Biochemist: An isoleucine flanked by leucines sits on a helix of our target, a bacterial response regulatory domain-containing protein, and the binder is a nanobody modelled against that greasy patch.

The target sequence: MDKKQKTVMIVEDDLILNLLYESYLEKLGYGAEGELVYGKTAIEIAKRIKPDLILMDISLEGEMDGIDAMLEIRKFSDVPVIYITGNSDPYHVERAKETNYLDYLVKPIEFDVLKESLVKNFEKL

The starting nanobody: EVQLQASGGGFVQPGGSLRLSCAASGYTISDYSMGWFRQAPGKEREFVSAITVDRSGTTYYADSVKGRFTISRDNSKNTVYLQMNSLRAEDTATYYCAPLGTKDGRISRSSLYYWGQGTQVTVSS

Co-folded model of the target and the binder:
């Protein structure tokens, strides 16, 4: 039986970036779940599919941002998270520390940046 | 009625070039972000390239085609193009175009299932 492919859940409501990140992850050999996901829905999907990693946009549409969503996920899961953001606002960085994230990347994320982050932070776990 | 027609495919040797066109009828293409996708036999559809609706016309490429393919649009002809250079056997697929979002930003992944007819690109020695 072959080794199970790692699955990455993509929480990104910009459709083009969502598709782009899905294509990056697939090229790297990951199974990618790139649904257009709101914060509350991200929690439900994380329970259902139990991903090996979450790529989480902090700025989601709706009442709940990506850090809020991740705080709820931490109530039932230790799944690794890499955040993506439109900017590196110190307020968001401090809040994100509570979720024990692997990396904090500024979007749009280039292929090599994502690859390097995964090699450094995720593939060593 | 909105219609998207991809054309310009054909048979080409490795290293060759083709230019695909995506003509729209029933709407004004400058109101949409536009994307190219491809599907090889027995494979899932994959993202190829996108161009945003904004004035800058930001472009995105799957890593496998970056540097070889160029997306562009000509609003006066209501057409999006994909210039494909340095073609490889793995580029063989049916190529489709689709709208990705408006200036108002409201297209979900579920609305991407309307593709119109594709155009076949075959790269073979």
């Amino acid at each position: 039986m072959d080794k199970k492919q790692k699955t990455v859940m993509i929480v990104e409501d910009d459709l083009i970036l969502n598709l782009l990140y899905e294509s990056y992850l697939e090229k790297l050999g990951y199974g990618a779940e790139g649904e257009l996901v709101y914060g509350k829905t991200a929690i439900e999907i994380a329970k259902r599919i139990k991903p090996d990693l979450i790529l989480m946009d902090i700025s989601l549409e709706g009442e709940m941002d990506g850090i809020d969503a991740m705080l709820e996920i931490r109530k039932f899961s230790d799944v690794p998270v890499i955040y993506i953001t439109g900017n590196s606002d110190p307020y968001h960085v401090e809040r994100a520390k509570e979720t024990n994230y692997l990396d904090y990347l500024v979007k749009p994320i280039e292929f090599d940046v994502l690859k390097e982050s995964l090699v450094k932070n995720f593939e060593k776990l | 009625e909105v219609q998207l027609q991809a054309s310009g495919g054909g048979f080409v040797q490795p290293g060759g070039s083709l230019r695909l066109s995506c003509a729209a009828s029933g709407y004004t293409i400058s109101d949409y972000s536009m994307g190219w996708f491809r599907q090889a036999p027995g494979k899932e559809r994959e993202f190829v390239s996108a161009i945003t609706v904004d004035r800058s016309g930001t472009t995105y490429y799957a890593d496998s085609v970056k540097g070889r393919f160029t997306i562009s649009r000509d609003n006066s002809k209501n057409t999006v193009y994909l210039q494909m250079n340095s073609l490889r056997a793995e580029d063989t697929a049916t190529y489709y175009c689709a709208p990705l979002g408006t200036k108002d930003g409201r297209i979900s992944r579920s609305s991407l299932y309307y593709w119109g007819q594709g155009t076949q690109v075959t790269v073979s020695s």

How do they meet?

Structural biologist: The structures and binding effects are all computed, and would need experiments to confirm them. Numbering is sequential along each chain, with no antibody scheme. That isoleucine is target Ile16, which touches binder Ala50 in CDR2, Tyr60 in the framework and Leu100 in CDR3. Binder Phe37, Phe47 and Tyr60 together cover target Leu17, Leu19 and Leu20. Binder Asp63, Lys66 and Arg109 form salt bridges with target Lys27, Glu110 and Glu22, respectively.

Biochemist: With Gly105Thr, would the binder hold the target more firmly?

Structural biologist: No, far less firmly, by prediction. Gly105 in CDR3 has no lasting target contact and the variant cannot be placed reliably, so contacts don't explain it. Perhaps the loop needs glycine's backbone freedom. The starting sequence remains the working design.

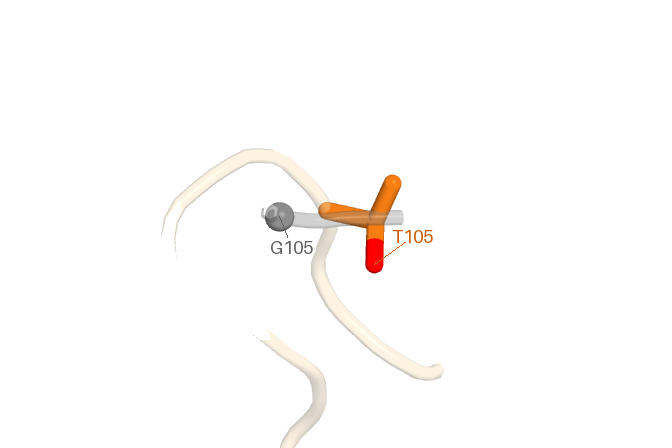
Gly105Thr laid onto the earlier pose, with the old side chain gray and the new one orange; target residues, otherwise blue, are too distant to appear. These views use one predicted model apiece and draw its polar contacts as dashes; the description keeps to bonds found in a majority of the models.

Biochemist: In what direction, if any, does Ser33Asn + Ile107Phe move binding?

Structural biologist: Sharply downward in the prediction. Ser33 in CDR1 grazes target Ile16, and Ile107 in CDR3 grazes target Leu15 and Leu36. The variant has no dependable pose, and this pair alone cannot say which mutation is responsible.

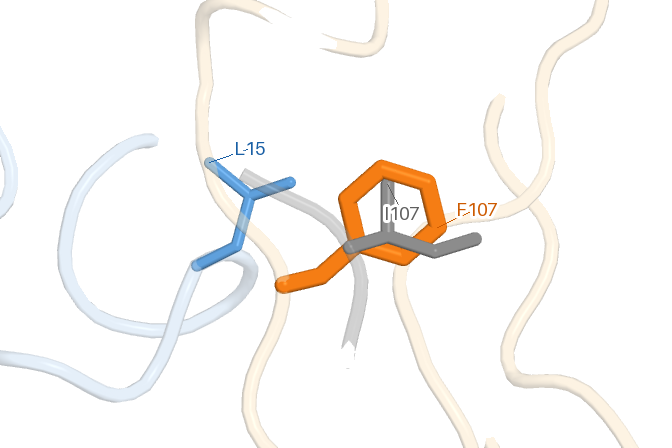
Ile107Phe with target Leu15.

Biochemist: Tell me plainly whether Arg55Ser + Ile107Phe helps or harms.

Structural biologist: It helps predicted binding and becomes the working design. Position 55 in CDR2 makes no steady contact before or after, and Phe107 loses isoleucine's light touch, so the contacts offer no explanation and neither mutation can take sole credit. Since Phe107 is tolerated here, Asn33 looks the likelier problem in the previous pair.

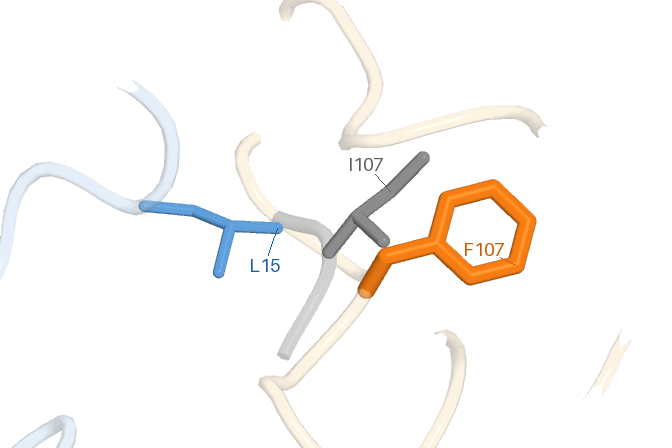
Ile107Phe in this variant, shown with target Leu15.

Biochemist: Is Ala50Leu + Ser108Asp worse at binding than the working design?

Structural biologist: Yes, it is predicted to be much worse. Binder Ala50 rests against target Ile16, while Ser108 in CDR3 brushes target Leu15 and Leu36. No convincing complex emerges afterward. Leucine might crowd Ile16, or aspartate might put a charge beside nonpolar side chains.

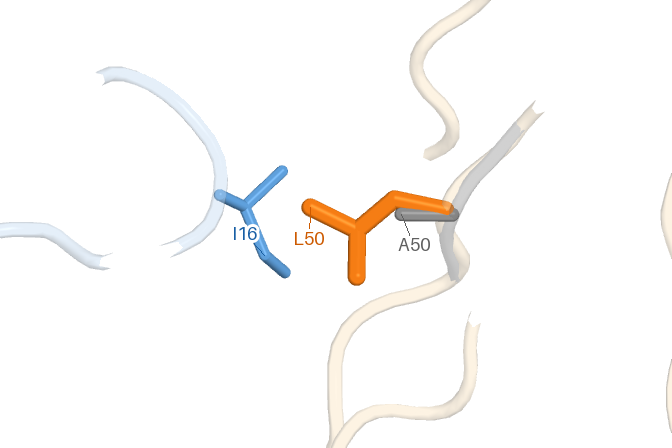
Ala50Leu laid onto the earlier pose, with target Ile16.

Biochemist: Compare Leu100Phe + Arg109Ile with the working design: which binds more tightly?

Structural biologist: The working design, by a wide computed margin. There, binder Leu100 nestles against target Leu15, Ile16 and Leu19, while Arg109, also in CDR3, lies along target Leu15 and Leu36 and pairs with Glu22. The variant's placement is uncertain. Isoleucine cannot make that salt bridge, and a rigid ring may not fit leucine's space, but the effects aren't separated.

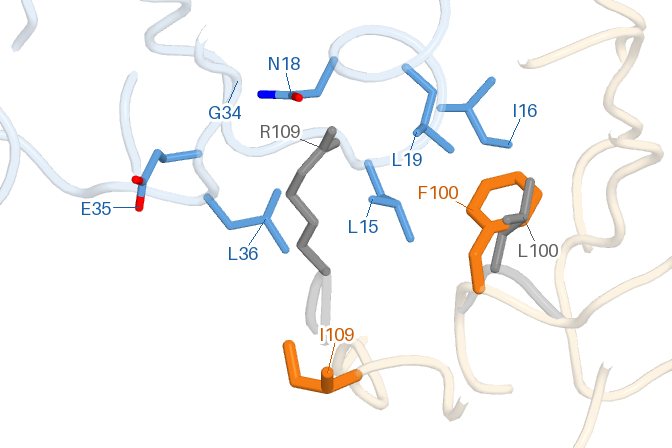
Leu100Phe + Arg109Ile laid onto the earlier pose, with target residues including Leu15, Ile16, Leu19 and Leu36.

Biochemist: Is Ala50Trp + Arg109Asn something I'd regret ordering?

Structural biologist: Probably; expected binding gets far worse, with no trustworthy pose. Tryptophan puts the largest side chain where a methyl group meets target Ile16, and asparagine lacks arginine's reach and charge for pairing with target Glu22. Either could be enough.

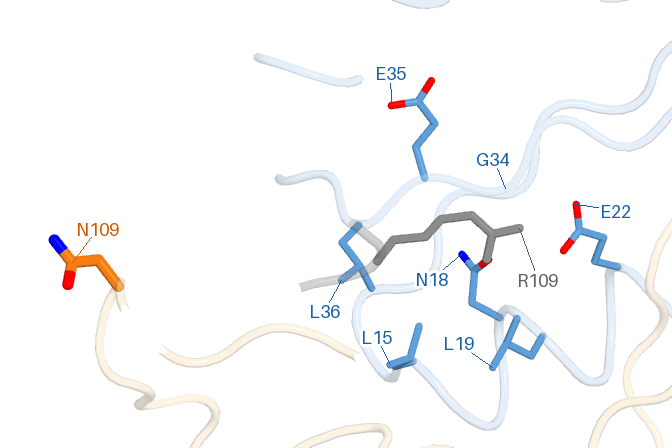
Arg109Asn laid onto the earlier pose, with target residues including Leu15, Asn18, Glu22 and Leu36.

Biochemist: Would Leu100Asp give the binder a firmer hold?

Structural biologist: No, the modelled hold is far weaker. Leucine fits against target Leu15, Ile16 and Leu19, whereas the aspartate variant finds no clear position. Burying a carboxylate there would presumably strip away its water without supplying a polar partner.

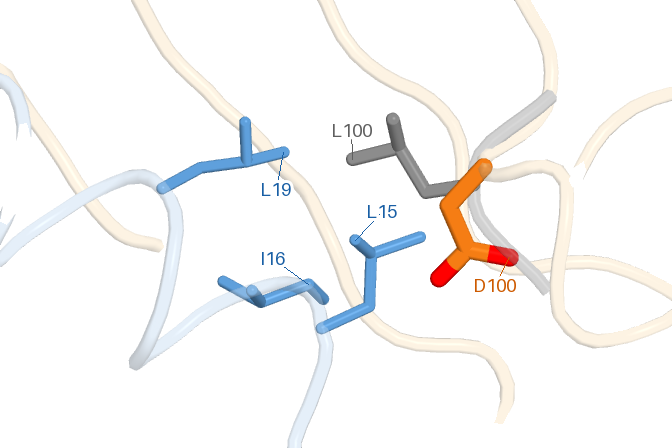
Leu100Asp laid onto the earlier pose, with target Leu15, Ile16 and Leu19.

Biochemist: Which way, if at all, does Arg109His shift binding?

Structural biologist: Steeply downward, as computed, and its new contacts can't be assigned. This isolates position 109. Histidine is shorter and mostly neutral, so it probably cannot match arginine's combination of a long stem against target Leu15 and Leu36 and a positive tip at Glu22. Isoleucine and asparagine lack that combination too.

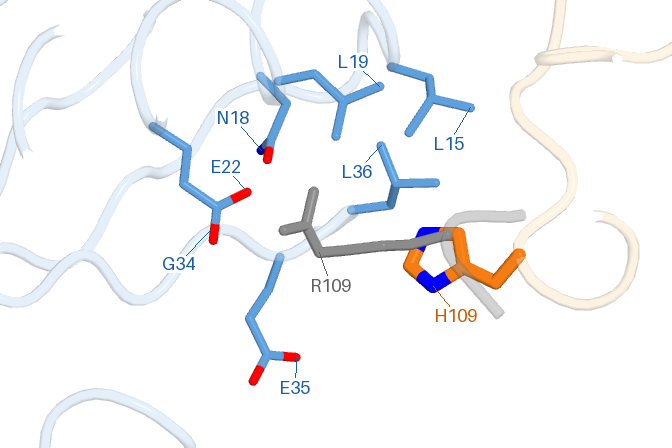
Arg109His laid onto the earlier pose, with target residues including Leu15, Asn18, Glu22 and Leu36.

Biochemist: Does Leu100Val + Leu112Phe help or harm?

Structural biologist: It harms predicted binding greatly, leaving no reliable arrangement. Valine may be too short to span target Leu15, Ile16 and Leu19 as leucine does. Leu112 in CDR3 has no steady target contact in the working design, but a ring there could disturb the loop, so the blame stays open.

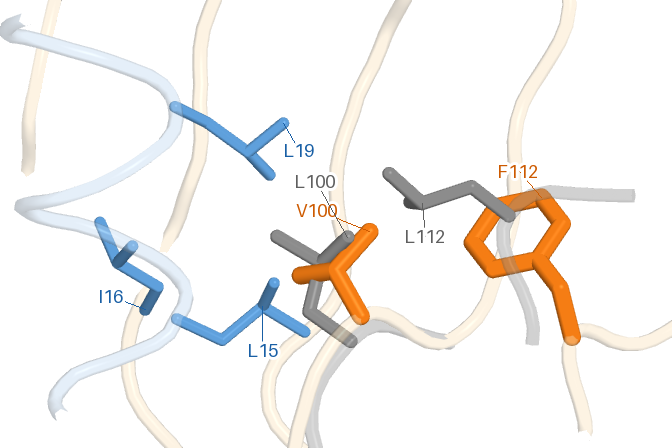
Leu100Val + Leu112Phe laid onto the earlier pose, with target Leu15, Ile16 and Leu19.

Biochemist: Is Ser33Val a poorer binder than the working design?

Structural biologist: Yes, far poorer in the prediction. Serine only skims target Ile16, yet with valine the complex is poorly defined. Valine and the earlier asparagine differ in polarity but are both larger than serine, which suggests that room is limited.

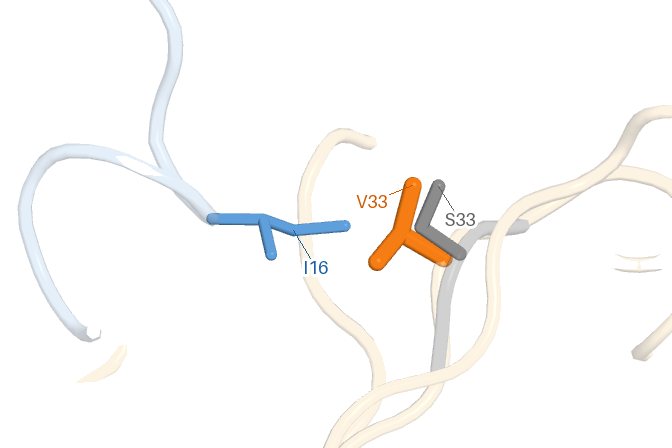
Ser33Val laid onto the earlier pose, with target Ile16.

Biochemist: Between Tyr113Asp and the working design, which binds more tightly?

Structural biologist: Tyr113Asp is predicted to, so it joins Arg55Ser + Ile107Phe in the working design. Neither tyrosine nor aspartate at this CDR3 position keeps contact with the target, but binder Arg106 gains packing against target Asp13. The benefit may be indirect, through a change in how the loop sits.

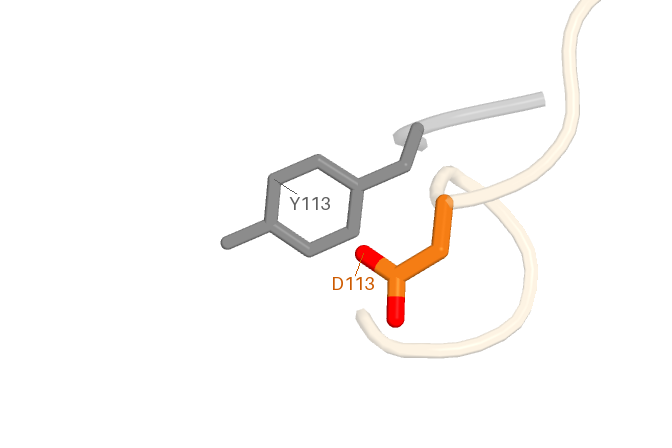
Tyr113Asp, with no target residue near enough to be drawn.

Biochemist: Would I regret ordering Arg106Tyr?

Structural biologist: Probably; computed binding falls a long way. Binder Arg106 lies against target Asp13 and Asp14, forming a salt bridge with Asp13, and the tyrosine variant has no credible pose. This acidic target loop seems to favor a positive charge, which tyrosine cannot supply.

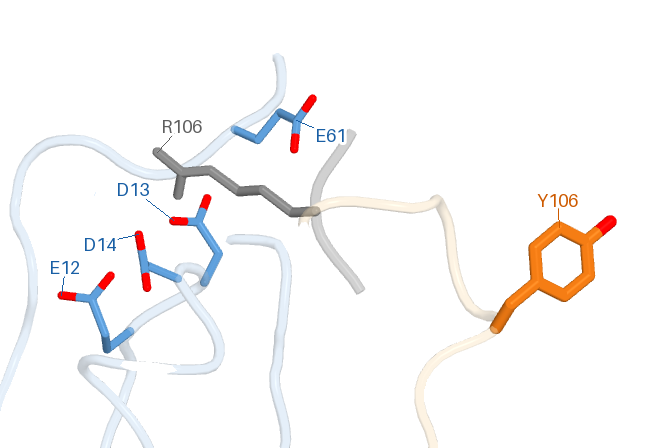
Arg106Tyr laid onto the earlier pose, with target Glu12, Asp13, Asp14 and Glu61.

Biochemist: With Leu100Tyr, would the binder grip more firmly?

Structural biologist: No, it is expected to grip much less firmly. Leucine's contacts with target Leu15, Ile16 and Leu19 give way to an uncertain placement. Tyrosine adds bulk and a hydroxyl. Taken with aspartate, and more tentatively with the pairs containing phenylalanine or valine, this suggests that both leucine's shape and its nonpolar character matter.

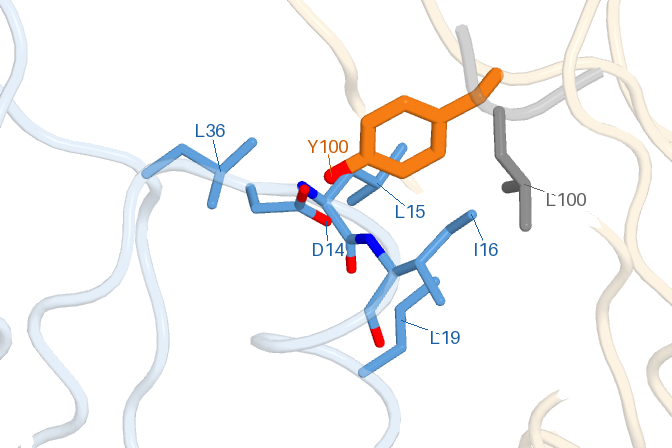
Leu100Tyr laid onto the earlier pose, with target Asp14, Leu15, Ile16, Leu19 and Leu36.

Biochemist: In what direction does Thr52Asn take binding, if any?

Structural biologist: Far downward, by prediction. Thr52 in CDR2 makes only glancing contact with target Ile16, and the variant can't be positioned with confidence. So slight a contact hardly explains the loss, though threonine's branched shape may support the loop.

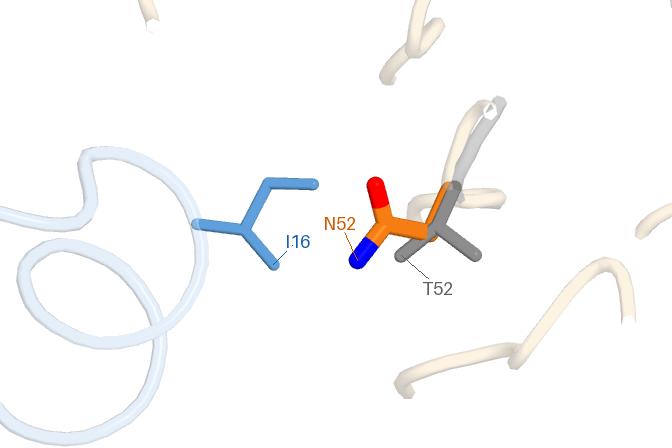
Thr52Asn laid onto the earlier pose, with target Ile16.

Biochemist: Plainly, does Ala50Val help or harm?

Structural biologist: It harms modelled binding severely. Alanine sits against target Ile16, and just two extra methyl groups leave the pose in doubt. Crowding is a reasonable inference, and it also fits the pairs carrying leucine or tryptophan here.

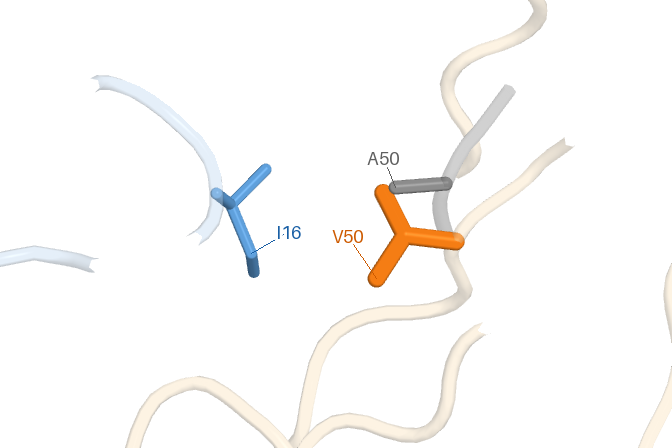
Ala50Val with target Ile16.

Biochemist: Which design comes out best overall?

Structural biologist: The one carrying Arg55Ser + Ile107Phe + Tyr113Asp. It is predicted to bind far better than the start, with moderate confidence in its interface, although none of the three new side chains steadily touches the target.

Its sequence: EVQLQASGGGFVQPGGSLRLSCAASGYTISDYSMGWFRQAPGKEREFVSAITVDSSGTTYYADSVKGRFTISRDNSKNTVYLQMNSLRAEDTATYYCAPLGTKDGRFSRSSLDYWGQGTQVTVSS

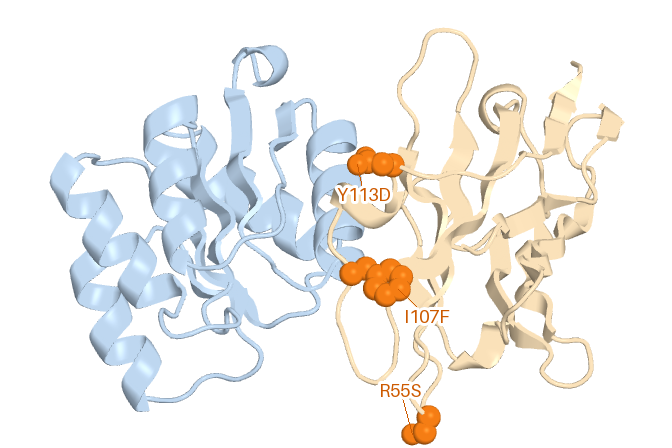
The whole final complex, target pale blue and binder pale orange, with the side chains from Arg55Ser + Ile107Phe + Tyr113Asp as orange spheres.

Biochemist: So what does this target want from a binder?

Structural biologist: The predictions favor a closely fitted nonpolar center with complementary charges around it. Binder Leu100 covers target Leu15, Ile16 and Leu19, little Ala50 accommodates Ile16, and Leu112 now meets Leu19. The binder's aromatic Phe37, Phe47 and Tyr60 extend that cover, and its Asp63 and Lys66 add salt bridges, though no variant tests those five.

They also favor two long, positive side chains in CDR3: Arg106 for target Asp13, and Arg109 for target Glu22, with hydrogen bonds to target Asn18 and the backbone of Gly34. They argue against added bulk at binder positions 33 and 50, charge or rings at 100, and replacing either arginine, Thr52 or Gly105. The predicted gains come from positions outside the close contacts, with the center left intact.